A glutamate on a loop of the target, a bacterial four helix bundle protein, sits between the VH and VL chains of an antibody Fv and forms salt bridges with both.

Target sequence: MEKSSSCGFEGLVVWQKAHQFVLDVYKKTKLYPKEELFGLTSQYRRAAVSIAANIAEGYGKKGLNDKLRFYNISEGSINECRYYIILSRDLEYVNVADSESLYTELTTVQKLLFSYSQTIKRNSLSPNPQLQTPNSQLQTPNS

Starting Fv: VH: QVQLVQSGAEVKKPGSSVKVSCKASGGTFSDYYLHWVRQAPGQGLEWIGRILPLSGNTNYNQKFKGRATITADKSTSTAYMELSSLRSEDTAVYYCARTDWDGGFSLAYWGQGTLVTVSS VL: QIQLTQSPSSLSASVGDRVTITCSASSSVSRFYWYQQKPGKAPKAWIYYASNLESGVPSRFSGSGSGTDYTLTISSLQPEDFATYYCQQTYLYIRTFGGGTKVEIK

The two are predicted to dock like this:
Amino acid sequence: MEKSSSCGFEGLVVWQKAHQFVLDVYKKTKLYPKEELFGLTSQYRRAAVSIAANIAEGYGKKGLNDKLRFYNISEGSINECRYYIILSRDLEYVNVADSESLYTELTTVQKLLFSYSQTIKRNSLSPNPQLQTPNSQLQTPNS
Amino acid sequence: QVQLVQSGAEVKKPGSSVKVSCKASGGTFSDYYLHWVRQAPGQGLEWIGRILPLSGNTNYNQKFKGRATITADKSTSTAYMELSSLRSEDTAVYYCARTDWDGGFSLAYWGQGTLVTVSS
Amino acid sequence: QIQLTQSPSSLSASVGDRVTITCSASSSVSRFYWYQQKPGKAPKAWIYYASNLESGVPSRFSGSGSGTDYTLTISSLQPEDFATYYCQQTYLYIRTFGGGTKVEIK
Repeated sequence: MEKSSSCGFEGLVVWQKAHQFVLDVYKKTKLYPKEELFGLTSQYRRAAVSIAANIAEGYGKKGLNDKLRFYNISEGSINECRYYIILSRDLEYVNVADSESLYTELTTVQKLLFSYSQTIKRNSLSPNPQLQTPNSQLQTPNS
Repeated sequence: QVQLVQSGAEVKKPGSSVKVSCKASGGTFSDYYLHWVRQAPGQGLEWIGRILPLSGNTNYNQKFKGRATITADKSTSTAYMELSSLRSEDTAVYYCARTDWDGGFSLAYWGQGTLVTVSS
Repeated sequence: QIQLTQSPSSLSASVGDRVTITCSASSSVSRFYWYQQKPGKAPKAWIYYASNLESGVPSRFSGSGSGTDYTLTISSLQPEDFATYYCQQTYLYIRTFGGGTKVEIK
């Protein structure tokens, strides 16, 4: 993959943080017992990937309602991963310090996703972004 | 250095209860599962249950469920195990032990043990 | 419910002997431990994840195994190795111990 982070969804801070969370989940779940490979490991990785994947998919949608639907799916997957973090701690697959670090990472993603969704809603409710620039500046003589 | 210091030996009658304490020092208390393990005289080790003091989450060996109660007091860094309806076969040394992730969640730190003798 | 069967229950050996202790699980496990206990003392964590020595454990000790069958080996028995050794497994949050193997020096 040779694409720069400035292209498309890769430029979104919320996506970058979600992607980092996915990588950290893969790193931690690599150490899980092998009997979990098609159990908790698989389920946790799928939920984590769903966070970042649905942000990317929503970014590519044109309509507000479609975008928000995908971001809502990401929100659901965030809550699913919160459960897997707690479960992994209580099964002693992940120590408490790392569990808290992952929980904090995920909270950051959730806050950024909420903020980004509000920005999308606010911008789409503006009647015309061009008209929000006062007409007087466009016609102001140089002086 | 992590240290676990348990309450002293106890002699109990059948049908009564015992509450053993385990005070932790020299490390964080709330962030590690603390386990209780017993050993009857001349016998092997038997896991009773555990608690994570941070959350209060407990789990028990089914053999002791309904009789064992494990609690923790974060303000005093002390865990407790109470065993009720005591029988002569509950005569054992009761250990608290704390896991450590650096040793793969082994029971890395052990208290000195508390002998509980159940006799009439 | 996973049961661990240790063999032998006791053994006598001379200083310098190679000693092997086995532990068989009733079903496959992935987190497996060994503990050493000397008379009158609490157990000590000895080997974790089947083959990793705890800090301070002499290199003459080794562990191996996977699935249901695990071994602890002492390559050259020393007088300070006189103890009882317990295997232990963790399934989810439940810990189960083997019956122990008492190692005595002839």

That glutamate is target E92. Numbering runs sequentially along each chain and follows no antibody scheme. All structures and outcomes here come from computed models of the complex, and none is measured. Each variant is made from the running best, initially the starting Fv, and compared with it.

## Variant 1

Problem: VH F105, in CDR-H3, lies against target E92, Y93, V94 and N95, while VL R95 forms a salt bridge with target E92. What does VH F105->R + VL R95->H do?

Solution: It is predicted to diminish binding and is dropped. No reliable pose emerges, but losing the aromatic ring, the charge pairing or both could be responsible.

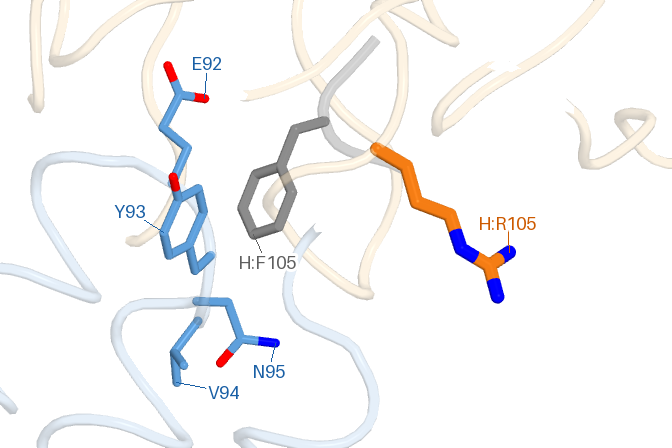
VH F105->R beside target E92 to N95, with the old side chain gray, the new one orange and target residues blue. Throughout, dashed lines are the polar contacts of just the one model drawn; the description keeps to bonds found in a majority of the models.

## Variant 2

Problem: VH F105 covers the target loop, whereas VL F32 makes no lasting target contact. How does VH F105->G + VL F32->L fare?

Solution: Predicted binding diminishes, so the running best stays. The docking is uncertain. Glycine probably leaves a gap where the ring lay, though the VL edit may also contribute.

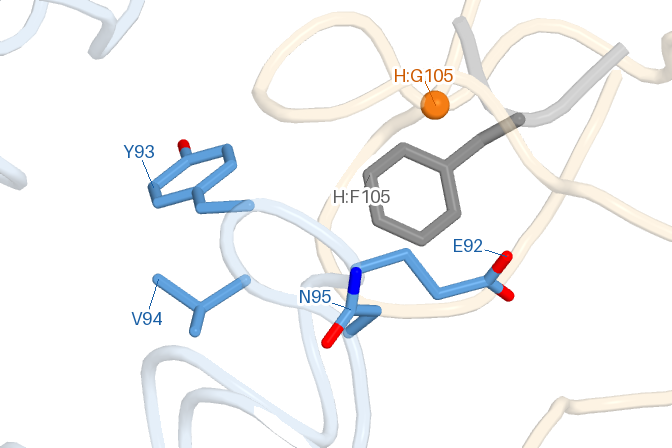
VH F105->G near target E92 to N95.

## Variant 3

Problem: What follows from VH F105->K + VL L92->Q, which replaces the ring on the target loop and a leucine resting against target L91?

Solution: The pair is predicted to diminish binding and is set aside. Its contacts cannot be assigned, but polar side chains plausibly pack less well than the hydrophobic ones they replace.

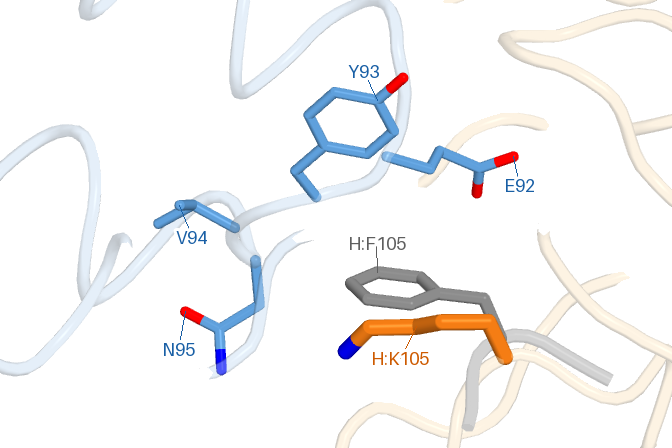
VH F105->K, overlaid on the earlier pose, with target E92 to N95.

## Variant 4

Problem: VH W101 leans on target N95, and VL R95 pairs with target E92. What is the effect of VH W101->K + VL R95->N?

Solution: Modelled binding diminishes, and neither edit is kept. The pose is unresolved. Neutral asparagine cannot form the salt bridge, a possible cause that cannot be separated from the change at VH 101.

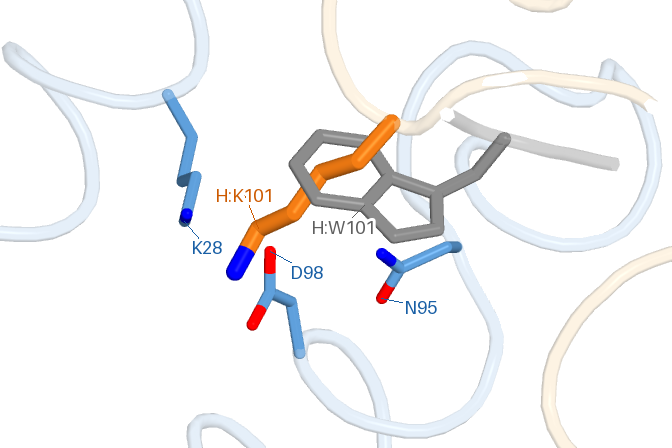
VH W101->K with target K28, N95 and D98.

## Variant 5

Problem: VH F105->Y + VL Y93->R adds a hydroxyl to the ring on the target loop and replaces a tyrosine that grazes target D90 and L91. What happens?

Solution: These edits are predicted to diminish binding and are discarded. No dependable geometry results. The hydroxyl may be awkward to bury, or the arginine may be at fault.

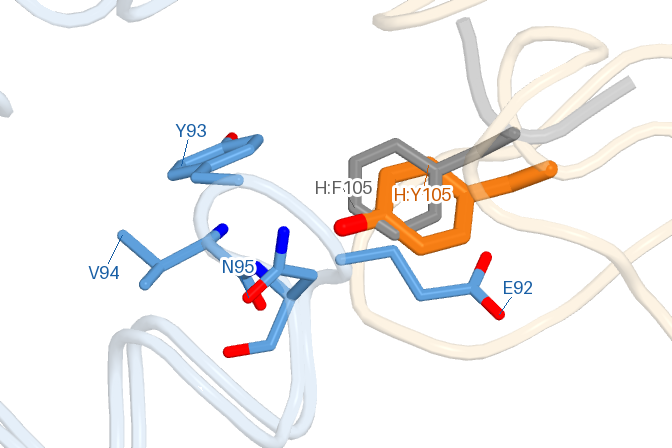
VH F105->Y alongside target E92 to N95.

## Variant 6

Problem: VL S30 hydrogen-bonds to target E35. VL R31 lies against target P33 and Y93 and hydrogen-bonds to the backbone of target L91 and E92. What about VL S30->R + VL R31->L?

Solution: Predicted binding diminishes sharply, and the running best stands. Although the new contacts are unknown, leucine's side chain cannot donate hydrogen bonds, and arginine may crowd the space that serine occupies.

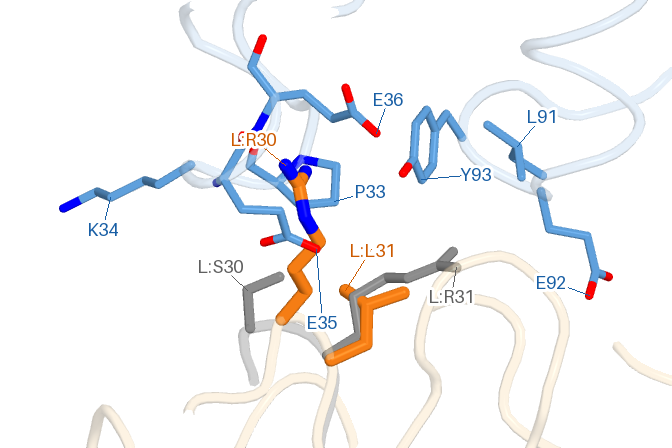
VL S30->R + VL R31->L, overlaid on the earlier pose, with target P33 to E36 and L91 to Y93.

## Variant 7

Problem: VH F105 spans target E92 to N95, while VL Y91 has no consistent target partner. Where does VH F105->N + VL Y91->S lead?

Solution: It is predicted to diminish binding greatly and is not kept. The model gives no trustworthy placement. Asparagine likely covers less of the loop, and losing the tyrosine might unsettle the Fv's own packing.

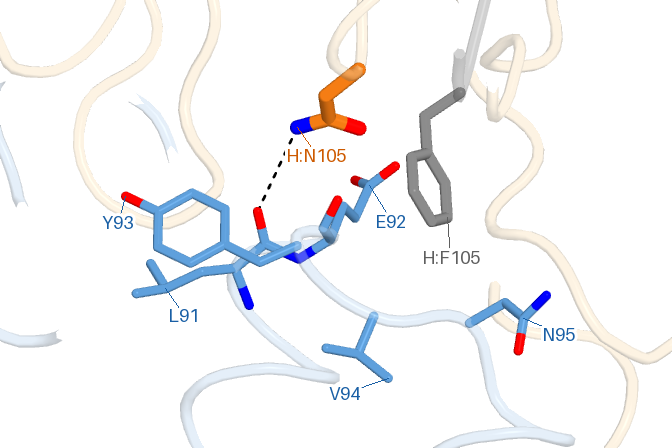
VH F105->N with target L91 to N95.

## Variant 8

Problem: VH S30 has no stable target contact, and VH L52 nestles against target R89 and V96. What comes of VH S30->W + VH L52->D?

Solution: The pair is predicted to boost binding and becomes the running best. VH D52 forms a salt bridge with target R89, and VH W30 brushes target V96. VH D31 gains a backbone-to-backbone hydrogen bond with target V96. VH Y32 now packs against and hydrogen-bonds to target N95, which VH W101 leaves. The gain may reflect this wider rearrangement, and neither edit can be credited alone.

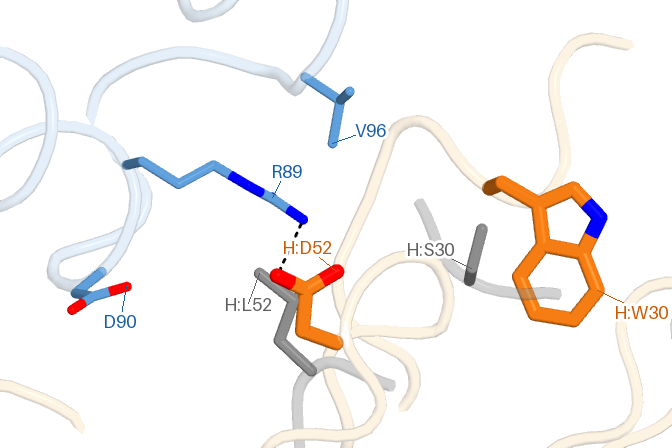
VH S30->W + VH L52->D with target R89, D90 and V96.

## Variant 9

Problem: VL S30 hydrogen-bonds to target E35, and VL L92 touches target L91. How does VL S30->R + VL L92->V compare?

Solution: Computed binding diminishes steeply, so both edits are dropped. The pose is unreliable. Arginine may be too bulky here despite the glutamate's opposite charge, or the shorter valine may fall short of target L91.

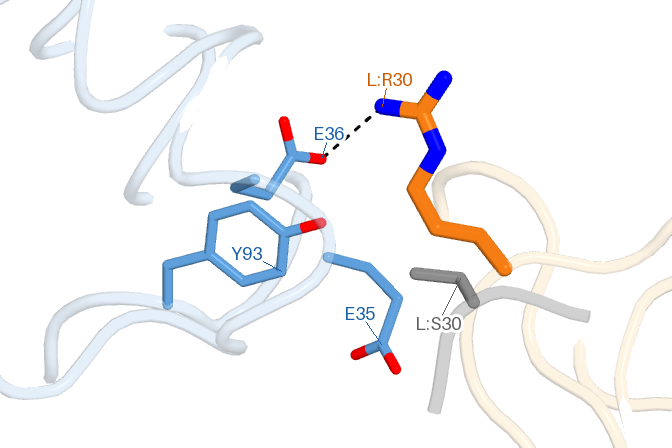
VL S30->R near target E35, E36 and Y93.

## Variant 10

Problem: What does VH W30->N + VH D52->W do, replacing a light touch on target V96 and the salt bridge to target R89?

Solution: It is predicted to diminish binding markedly, leaving the running best in place. With no clear pose, one can only infer that tryptophan may be too large at VH 52.

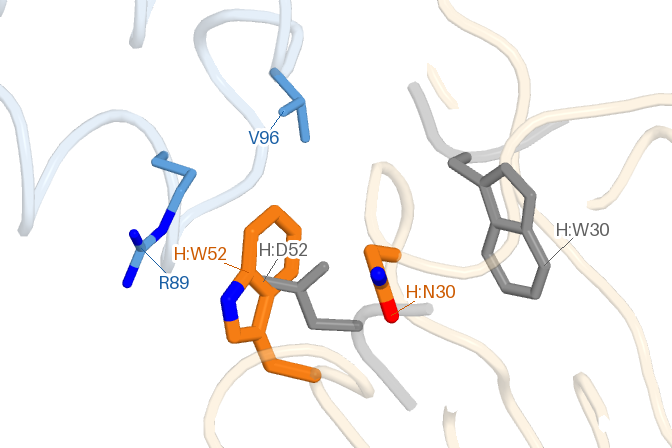
VH W30->N + VH D52->W beside target R89 and V96.

## Variant 11

Problem: VH D52 pairs with target R89, and VL R31 holds the backbone of target L91 and E92. What results from VH D52->N + VL R31->N?

Solution: Predicted binding diminishes greatly, and the variant is set aside. Its placement is uncertain. Asparagine is probably too short to replace the arginine's hydrogen bonds, and the share due to VH 52 is unknown.

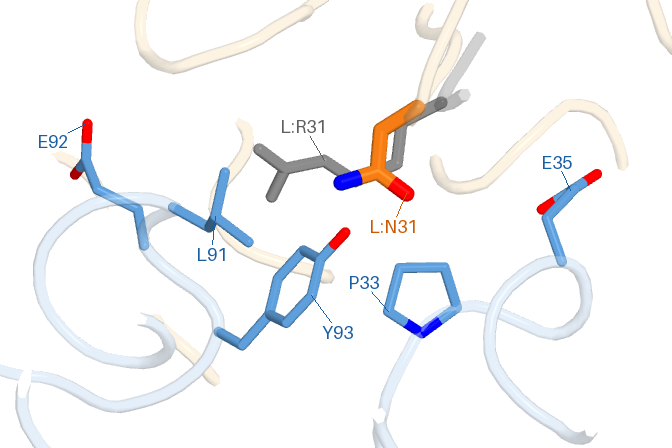
VL R31->N with target P33, E35 and L91 to Y93.

## Variant 12

Problem: VH L54 skims target V96 and E100, and VH W101 now rests on target L31. How does VH L54->F + VH W101->S fare?

Solution: These edits are predicted to boost binding, and both carry forward. VH F54 packs against target V96 and E100, while VH S101 makes no lasting contact and VH T99 stops packing against target E92. The broader ring plausibly covers the helix surface better, though removing the tryptophan could also help.

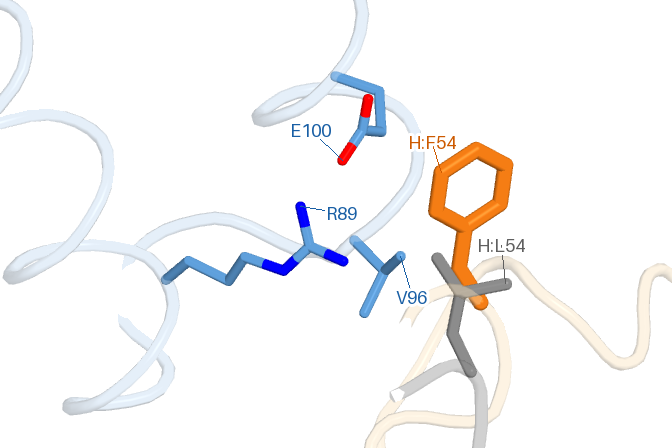
VH L54->F with target R89, V96 and E100.

## Variant 13

Problem: VH F105 still lies along target E92 to N95, and VL Y93 just reaches target D90. What about VH F105->N + VL Y93->G?

Solution: Modelled binding diminishes sharply, so the running best is unchanged. No pose is well defined. Every variant replacing VH F105 fares worse, suggesting that its ring matters, although each carries a second edit.

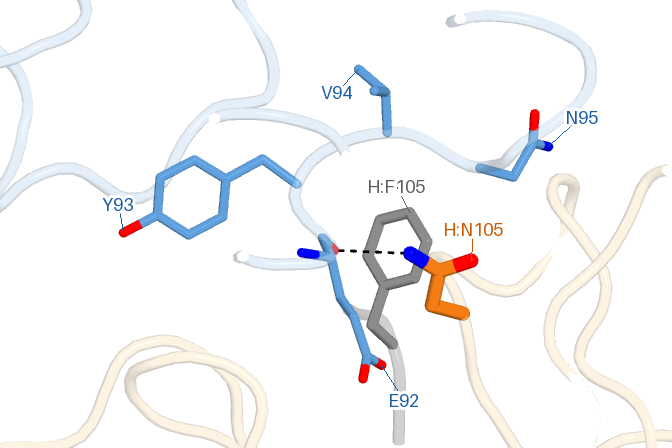
VH F105->N next to target E92 to N95.

## Variant 14

Problem: VH R50 forms a salt bridge with target E92 and hydrogen-bonds to the backbone of target D90. VL L92 meets target L91. What follows from VH R50->K + VL L92->Y?

Solution: The pair is predicted to diminish binding greatly and is discarded. The contacts are unresolved. Lysine keeps the charge but may not reach both partners as arginine's forked tip does, and tyrosine may crowd target L91.

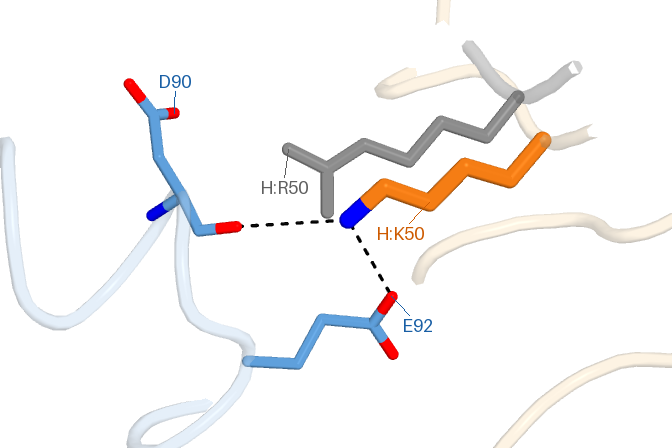
VH R50->K with target D90 and E92.

## Variant 15

Problem: VH Y32 packs against and hydrogen-bonds to target N95, while VH F54 covers target V96 and E100. What does VH Y32->L + VH F54->R do?

Solution: Predicted binding diminishes steeply, and neither edit stays. VH L32 keeps the packing but loses the hydrogen bond. VH R54 touches target V96 and forms a salt bridge with target E100. Elsewhere, VH Y33 loses its packing against target R89, and VL S30 its bond to target E35. The new charge pair apparently cannot repay these losses.

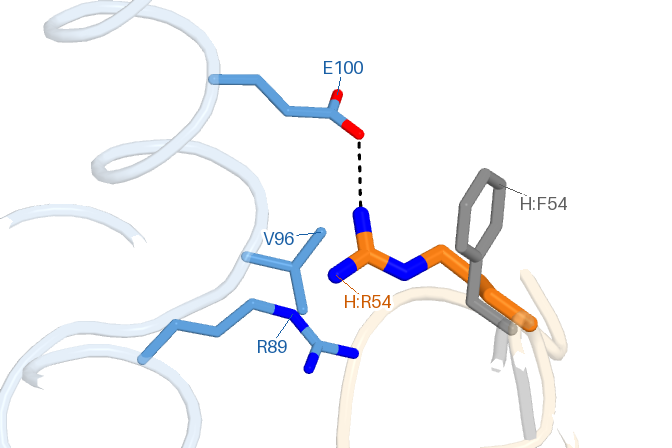
VH F54->R with target R89, V96 and E100, the old binder overlaid on the new pose.

## Variant 16

Problem: VH R50 engages target D90 and E92, and VL S30 bonds to target E35. How does VH R50->W + VL S30->K turn out?

Solution: It is predicted to diminish binding severely and is dropped. The docking is unsettled. Tryptophan cannot form the salt bridge, and lysine, like arginine, may be too long for VL 30.

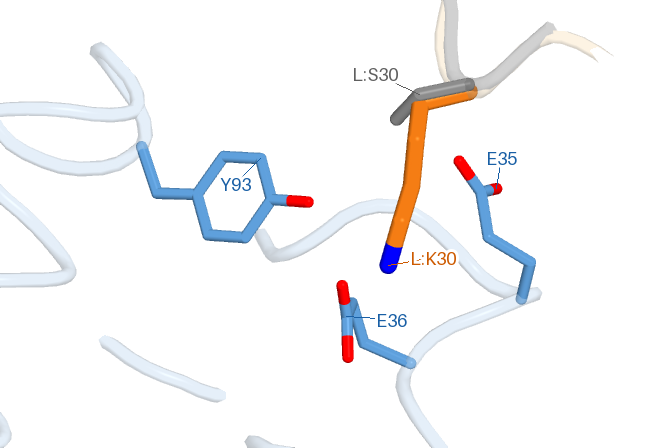
VL S30->K, overlaid on the earlier pose, with target E35, E36 and Y93.

## Variant 17

Problem: VH W30 grazes target V96, and VH D52 pairs with target R89. What happens when VH W30->S + VH D52->L restores the starting residues?

Solution: The pair is predicted to boost binding greatly and becomes the running best. VH L52 packs against target R89 and V96, and VH S30 brushes target V96. VH T99 regains its packing against target E92, while VH Y33 loses its own against target R89.

The opposite edits are favored in variant 8, and the contacts do not fully explain the reversal. The design has since acquired VH F54 and S101, so leucine may now form a shared hydrophobic patch with the nearby phenylalanine over target V96.

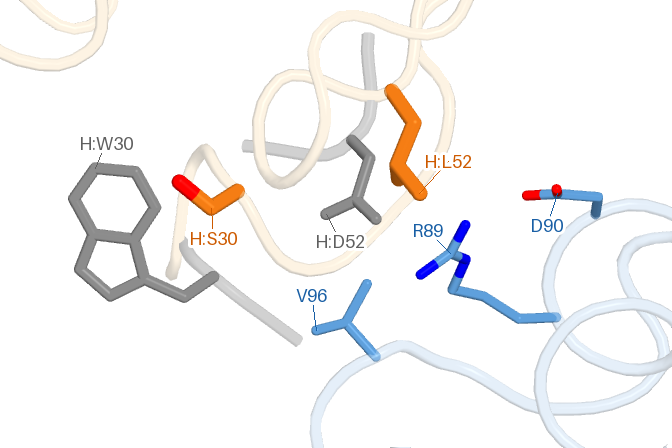
VH W30->S + VH D52->L with target R89, D90 and V96.

## What the target wants

The overall best is variant 17: VH: QVQLVQSGAEVKKPGSSVKVSCKASGGTFSDYYLHWVRQAPGQGLEWIGRILPFSGNTNYNQKFKGRATITADKSTSTAYMELSSLRSEDTAVYYCARTDSDGGFSLAYWGQGTLVTVSS VL: QIQLTQSPSSLSASVGDRVTITCSASSSVSRFYWYQQKPGKAPKAWIYYASNLESGVPSRFSGSGSGTDYTLTISSLQPEDFATYYCQQTYLYIRTFGGGTKVEIK

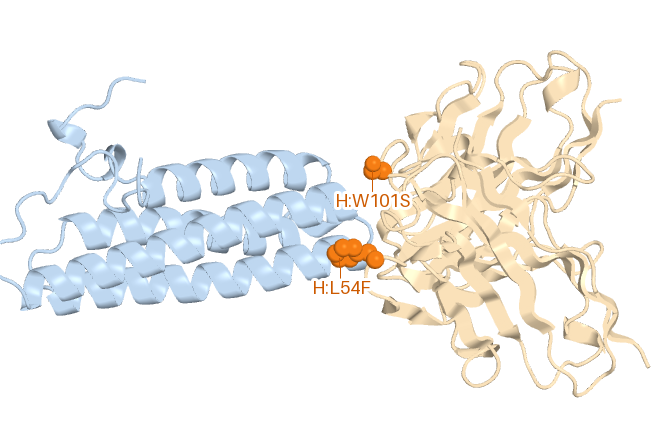
The whole final complex, target pale blue and binder pale orange, with side chains that differ from the start as orange spheres.

This design differs from the start only by VH L54->F + VH W101->S, which together are predicted to boost binding greatly. Its interface is modelled with confidence.

Around target E92, the predictions favor arginines at VH 50 and VL 95, supported by hydrogen bonds from VH H35 and T99. They favor phenylalanine at VH 105 along the target loop, arginine at VL 31 to reach its backbone, leucine at VL 92 against target L91, and a small hydrogen-bonding serine at VL 30 beside target E35. VH Y33 bonds to target D90, and VH D31 and Y32 to target N95. Over target V96, the favored combination is hydrophobic, with VH L52 and F54, while VH 101 can be small.

The predictions argue against replacing VH F105 or the interface arginines, and against long cationic side chains at VL 30. An extra salt bridge does not guarantee a gain. Because all edits come in pairs, these preferences are inferences, and they can shift when neighboring residues change.